# Fitting a nanobody to phosphoenolpyruvate–glycerone phosphotransferase

A methionine projecting from a helix lay at the center of this site on phosphoenolpyruvate–glycerone phosphotransferase from Bacilli, and the starting nanobody gathered both loop and framework side chains around it. All structures were computed rather than measured, as was every verdict on whether a mutation strengthened, weakened or maintained binding.

Target, possibly one domain of the protein: MSDLGIVIVSHSKGIASGIGDLLAEVAKDVAITSVGGHEDGGIGTSFDQVQMVVDQNPKSHLLAFFDLGSARMNLEMVADFTDKELSIMQVPIVEGAYTAAALIQAGVDKEAILQQLSELEIKK

Starting nanobody: EVQLVESGGGLVQPGRSLTLSCAASGFTSPPDMMGWYRQAPGKQRELVAAIQGSRPNYADSVKGRFTISRDNAKNSIYLQMNSLRPEDTALYYCAADAQFEPDLYWGQGTQVTVSS

Residues were numbered sequentially along each chain, without an antibody scheme. The central methionine, target Met73, met binder Met33, Tyr37, Leu47 and Leu104. Each variant was made from the best design so far, called the incumbent, and compared with it.

## Met33→Tyr, Gln52→Tyr and Asp103→Arg

Binder Met33 in CDR1 rested against target Ser70, Met73 and Asn74. Gln52 in CDR2 hydrogen-bonded to the backbone of target Thr45, while Asp103 in CDR3 lay against target Lys124 and bonded to its backbone. With all three replaced, predicted affinity decreased sharply.

The variant could not be placed reliably on the target. The larger aromatic side chains may have crowded the interface, but no single mutation could be blamed.

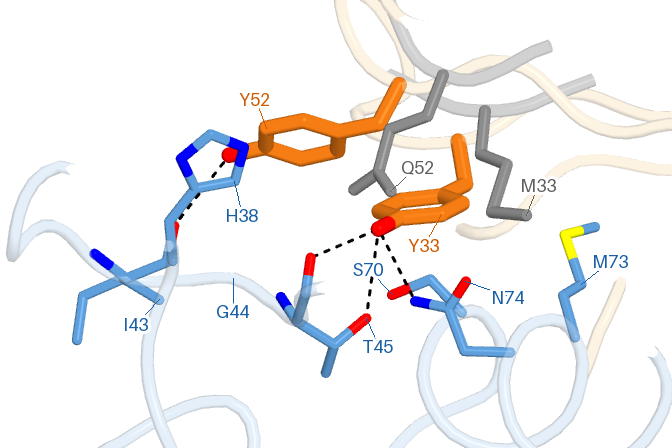
Binder Met33→Tyr and Gln52→Tyr, with old side chains in gray, new ones in orange and target residues, including Thr45, Ser70, Met73 and Asn74, in blue. Only one of the repeated predictions is pictured each time, with dashes for its possible hydrogen bonds; a bond that most other predictions lack is treated as absent in the text.

## Gln52→Asn

This mutation shortened binder Gln52, whose amide bonded to the backbone of target Thr45. The variant was expected to be a weaker binder and was dropped. Asn52 only grazed Thr45, suggesting that the same amide, one methylene shorter, could no longer span the gap.

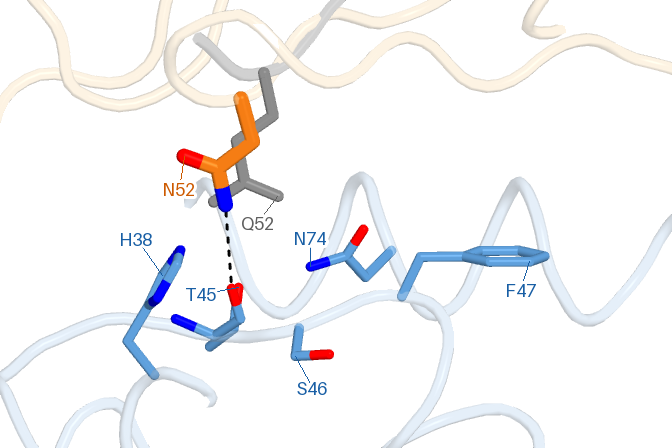
Binder Gln52→Asn with target Thr45, Phe47 and Asn74.

## Asp32→Glu

Binder Asp32 in CDR1 made only glancing contact with target His38. Lengthening it to glutamate left predicted affinity about the same.

Glu32 hydrogen-bonded to His38, and binder Gln52 gained a bond to target Asn74. These bonds may have done little more than replace bonds to water, and the mutation was not kept.

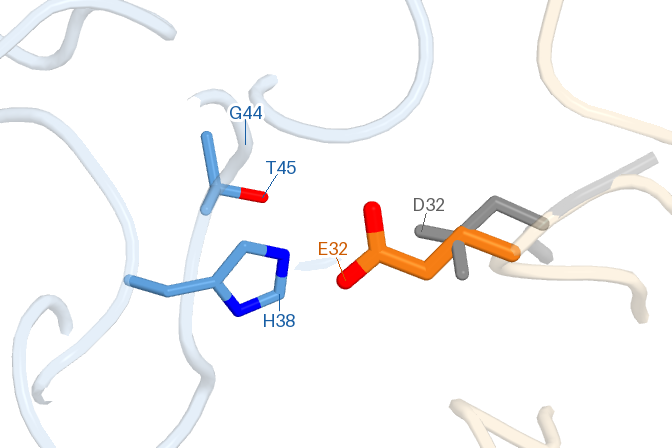
Binder Asp32→Glu beside target His38, Gly44 and Thr45.

## Arg55→Lys

Binder Arg55 in CDR2 formed a salt bridge with target Asp48. Exchanging it for lysine was predicted to be harmless, though no improvement on the incumbent. Lys55 preserved the bridge, so either positive side chain appeared to suit this acidic partner.

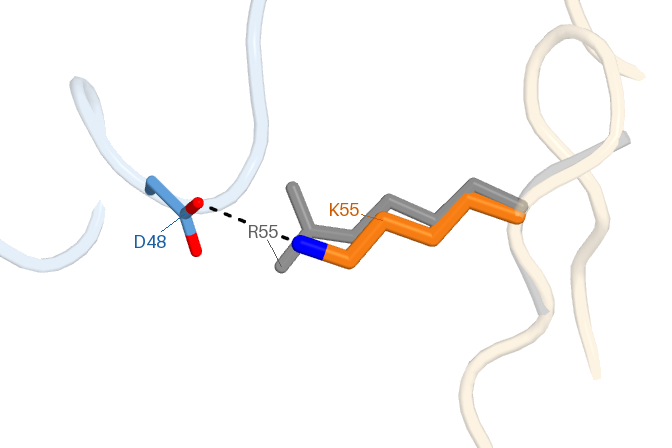
Binder Arg55→Lys with target Asp48.

## Phe100→Met

In CDR3, binder Phe100 leaned on target Ile43. With methionine in its place, predicted affinity hardly moved, and the incumbent stayed. Met100 found no consistent partner on the target, which implied that the ring's contact with Ile43 contributed little.

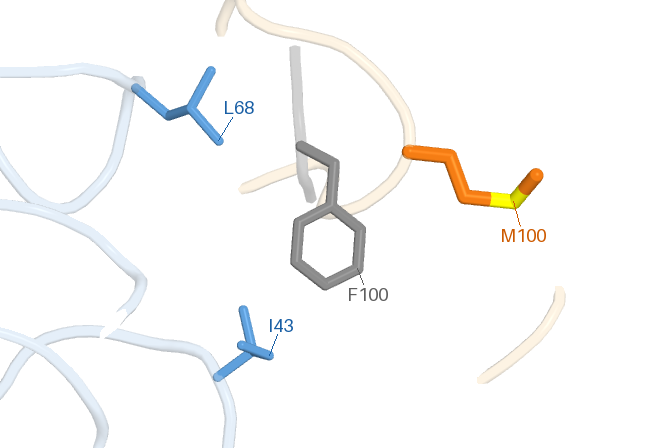
Binder Phe100→Met with target Ile43 and Leu68.

## Phe100→Leu

Leucine next replaced binder Phe100, the ring resting on target Ile43. This variant was expected to bind about as well as the incumbent and was not adopted. Leu100 retained the Ile43 contact, so a smaller aliphatic group could evidently reach the same hydrophobic spot.

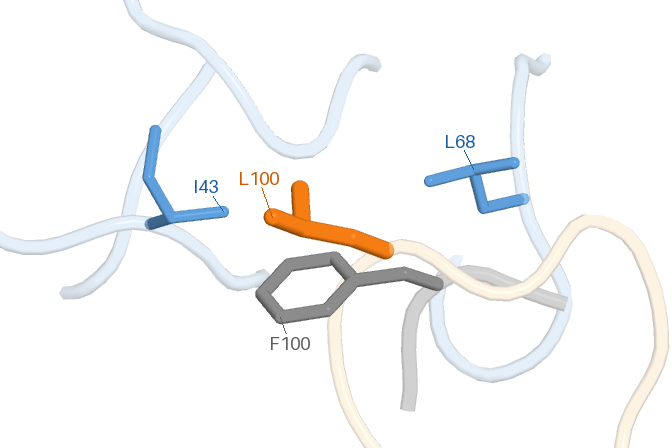
Binder Phe100→Leu alongside target Ile43 and Leu68.

## Pro102→Thr

Binder Pro102 in CDR3 skimmed target Leu68, Gly69 and Lys124. Threonine was predicted to be neutral here, and the proline remained.

Thr102 was similarly loose against target Asp67, Leu68 and Gly69, although binder Gln52 picked up a hydrogen bond to target Asn74. The loop did not seem to depend on proline's rigidity.

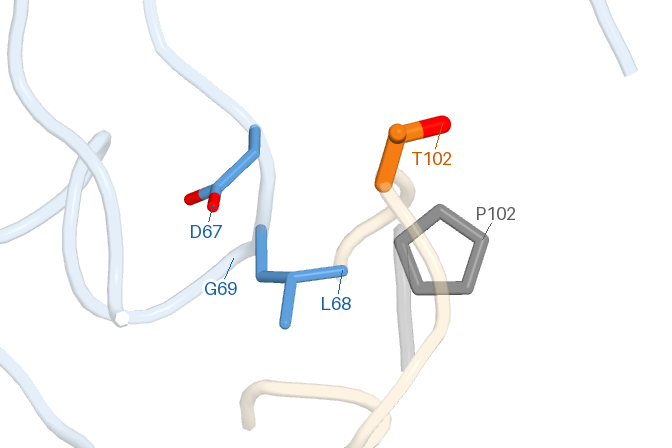
Binder Pro102→Thr near target Asp67, Leu68 and Gly69.

## Met33→Trp

Binder Met33, nestled against target Ser70, Met73 and Asn74, was changed to tryptophan. Predicted affinity decreased, and the variant was discarded.

No dependable binding arrangement emerged, so there were no new contacts to inspect. A flexible methionine plausibly fitted against the helix where a broad, rigid ring could not, a reading consistent with the earlier variant containing Tyr33.

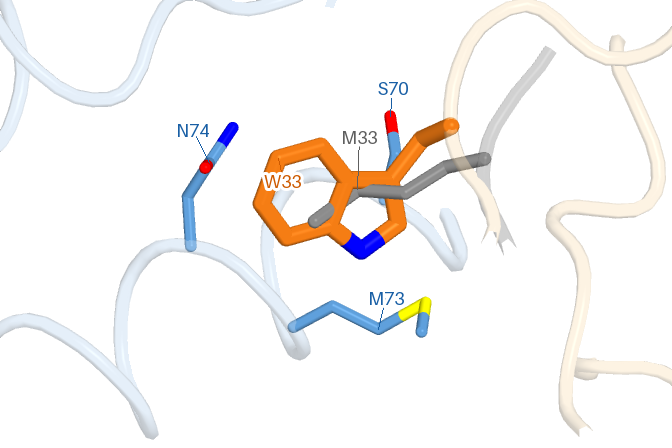
Binder Met33→Trp with target Ser70, Met73 and Asn74.

## Asn57→Thr

Binder Asn57 in CDR2 sat against target Phe47 and Met77. Substituting threonine produced no appreciable change in predicted affinity. Thr57 kept both partners and added target Phe81, but the extra nonpolar contact was apparently too modest to matter, and asparagine was retained.

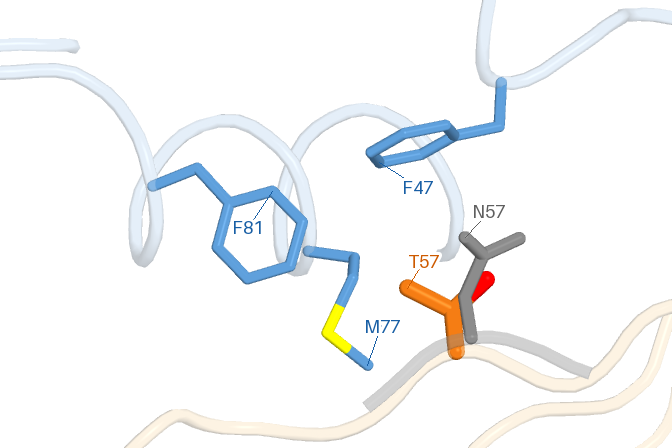
Binder Asn57→Thr among target Phe47, Met77 and Phe81.

## Tyr58→Ile, Ala59→Lys and Pro102→Tyr

Three lightly engaged binder residues changed together. Tyr58 brushed target Met77 and Phe81, Ala59 brushed target Met77 and Asp80, and Pro102 skimmed target Leu68, Gly69 and Lys124. The variant was expected to be a stronger binder and became the incumbent, carrying all three mutations forward.

Binder Ile58 remained marginal, but Lys59 formed a salt bridge with target Asp80, and Tyr102 settled against target Ile122 and Lys124. The lysine may also have offset repulsion between binder Asp60 and target Asp80. Both charge pairing and added packing were plausible causes, which this variant could not separate.

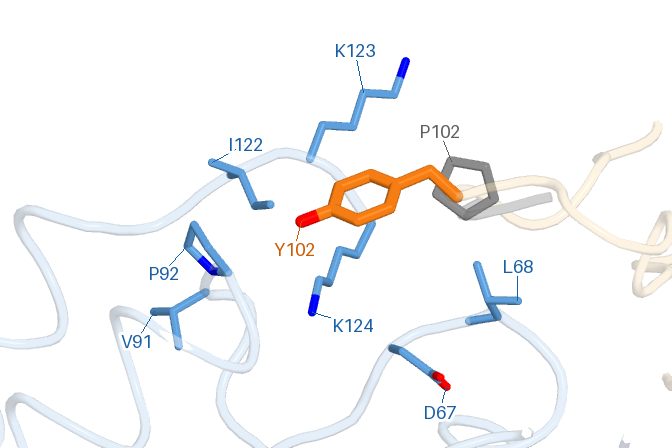
Binder Pro102→Tyr with target Asp67, Leu68, Ile122 and Lys124.

## Tyr102→Ala

Binder Tyr102, now lying against target Ile122 and Lys124, was cut back to alanine. The truncation was predicted to be harmless, though with no gain the incumbent kept its tyrosine.

Ala102 made only faint contact with target Asp67, Leu68, Gly69 and Lys124. The ring therefore seemed dispensable, which pointed toward binder positions 58 and 59 for the preceding gain without distinguishing between them.

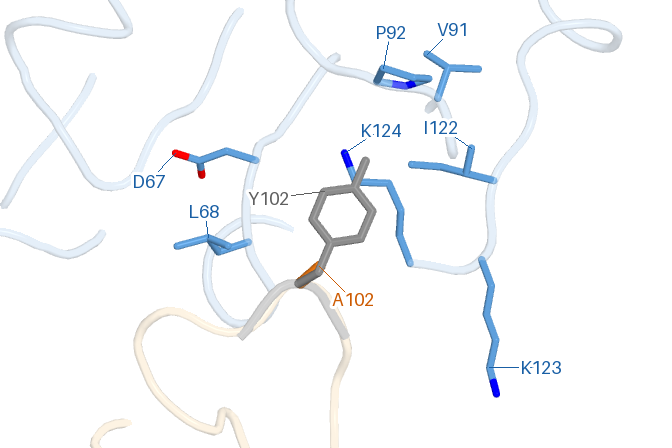
Binder Tyr102→Ala with target Asp67, Leu68, Ile122 and Lys124.

## Asp97→Gly

Binder Asp97 in CDR3 touched target Ser70 and hydrogen-bonded to it. When glycine removed the side chain, predicted affinity held roughly steady, and the incumbent was unchanged.

Gly97 scarcely reached target Met73, and binder Asp103 lost its bond to the backbone of target Lys124. Meanwhile, binder Tyr102 gained contact with target Phe66 and a backbone hydrogen bond with Gly69, and binder Leu104 reached target Arg72. The loop may have compensated by resettling.

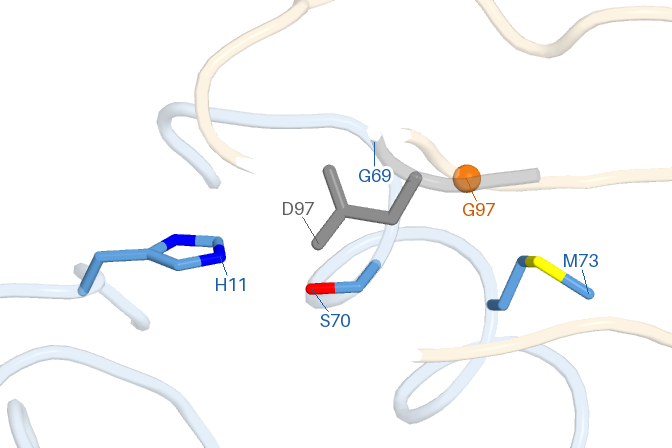
Binder Asp97→Gly near target Gly69, Ser70 and Met73.

## Gly35→Arg

Binder Gly35 in CDR1, just within reach of target Met73, was replaced by arginine. The mutation was predicted to be harmful and was rejected.

Arg35 lay against target Met77, and the nanobody shifted. Binder Met33 left target Met73 and Asn74 for Met77, while binder Tyr37 lost its hydrogen bond to target Glu76. New contacts from binder Asp32 to target His38 and binder Ala50 to target Met77 evidently did not compensate. There was probably too little room for a long, charged side chain.

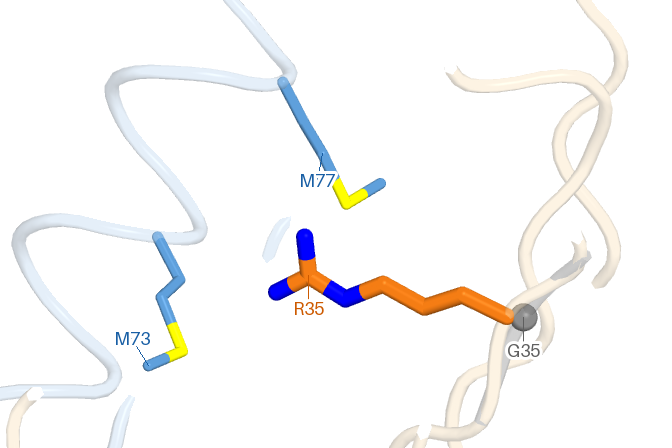
Binder Gly35→Arg with target Met73 and Met77, the old binder superimposed on the new pose.

## Leu104→Thr

Binder Leu104 in CDR3 covered target Gly69 and Met73. With threonine there, the variant was expected to be neither a stronger nor a weaker binder, and leucine stayed.

Thr104 hydrogen-bonded to target Arg72, binder Asp97 gained contact with target Gly69, and binder Asp103 let go of target Lys124. The gains and losses appeared to balance.

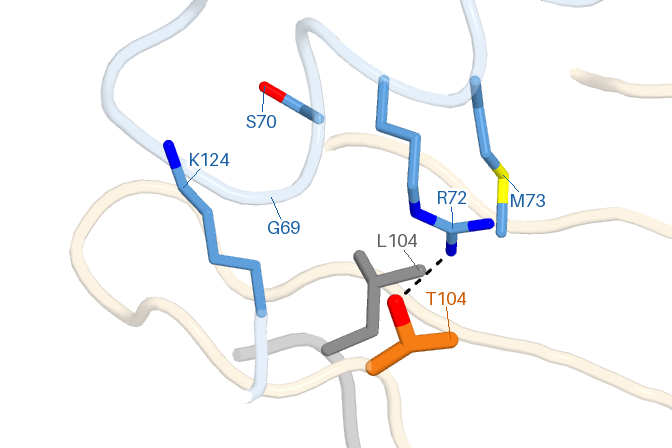
Binder Leu104→Thr with target Gly69, Arg72, Met73 and Lys124.

## Ala50→Tyr

Binder Ala50 in CDR2 only just reached target Met77. On its replacement by tyrosine, predicted affinity increased, and this variant became the incumbent.

Tyr50 lay across target Met73 and Met77 and hydrogen-bonded to Asn74. Methionines pack well against aromatic rings, so the tyrosine probably filled unused space while giving its hydroxyl a polar partner. Elsewhere, binder Phe100 gained target Leu68 and binder Tyr102 gained target Phe66. Binder Met33 lost contact with Asn74, and binder Asp103 lost its bond to the backbone of target Lys124.

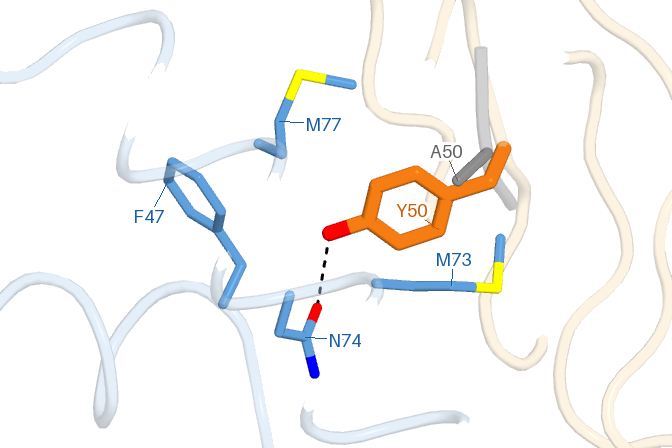
Binder Ala50→Tyr with target Phe47, Met73, Asn74 and Met77.

## Phe100→Leu in the Tyr50 background

Binder Phe100 now touched both Ile43 and Leu68 of the target, and leucine was tried again. Predicted affinity was essentially unaltered, so phenylalanine remained.

Leu100 held only Leu68, while binder Tyr102 traded target Phe66 and Ile122 for Leu68. As before, this part of CDR3 seemed to have several nearly equivalent arrangements.

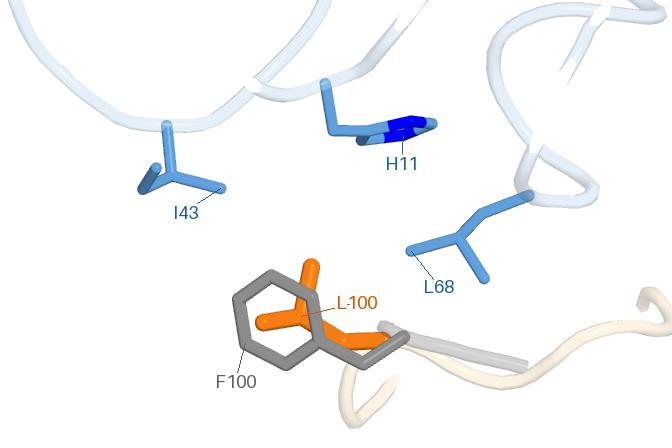
Binder Phe100→Leu with target His11, Ile43 and Leu68.

## Tyr50→Ala, Lys59→Ala and Tyr102→Ile

Binder Tyr50 spanned target Met73 and Met77 and bonded to Asn74, while binder Lys59 paired with target Asp80. Binder Tyr102 contacted target Phe66 and Ile122 and shared a backbone hydrogen bond with Gly69. Replacing all three gave a variant expected to be a weaker binder, and the incumbent stood.

Each new residue merely grazed the target. Binder Asp60 again faced the like charge of target Asp80, binder Gln52 lost its bond to target Asn74, and binder Phe100 lost target Leu68, although binder Met33 regained Asn74. Given the earlier single mutations, losing Tyr50 could have explained the decline alone, leaving the share of Lys59 unresolved.

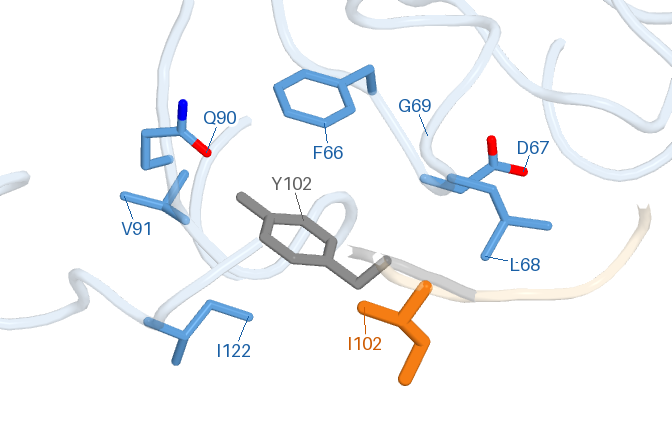
Binder Tyr102→Ile with target Phe66, Leu68, Gly69 and Ile122.

## The final design

The best design carried Ala50→Tyr, Tyr58→Ile, Ala59→Lys and Pro102→Tyr. It was expected to be a far stronger binder than the starting nanobody, although its interface was modelled with only moderate confidence.

Final nanobody: EVQLVESGGGLVQPGRSLTLSCAASGFTSPPDMMGWYRQAPGKQRELVAYIQGSRPNIKDSVKGRFTISRDNAKNSIYLQMNSLRPEDTALYYCAADAQFEYDLYWGQGTQVTVSS

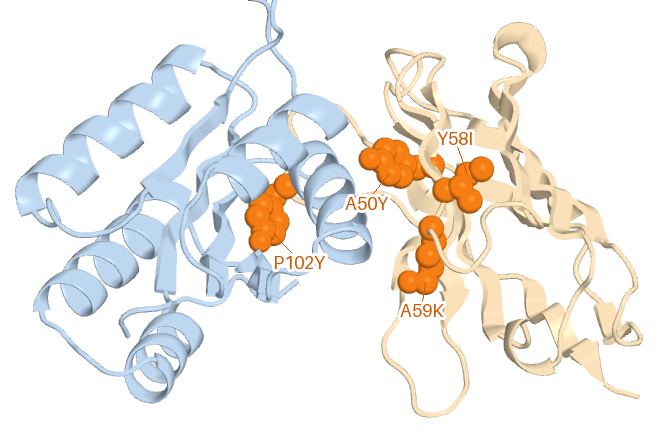
The whole final complex, with the target in pale blue, the binder in pale orange and side chains that differ from the start as orange spheres.

## What the target wanted from a binder

The predictions favored close coverage of the target helix bearing Met73, Asn74 and Met77. Tyrosine at binder position 50 had the clearest support, alongside flexible methionine at 33 and a glutamine at 52 long enough to reach target Thr45. Binder framework residues Tyr37 and Leu47 also contacted the helix but were never varied.

Positive charge suited the target's acidic residues in the models. Arginine or lysine at binder position 55 paired with target Asp48, and lysine at 59 paired with target Asp80, though its benefit was never isolated. Binder positions 32, 57, 97, 100, 102 and 104 tolerated the single mutations tried, and extra contacts from those mutations brought no clear predicted gain.

The predictions disfavored a bulky aromatic ring at binder position 33, arginine at 35 and a shortened amide at 52. Added bulk appeared useful where it filled space beside the target's methionines without displacing the nanobody.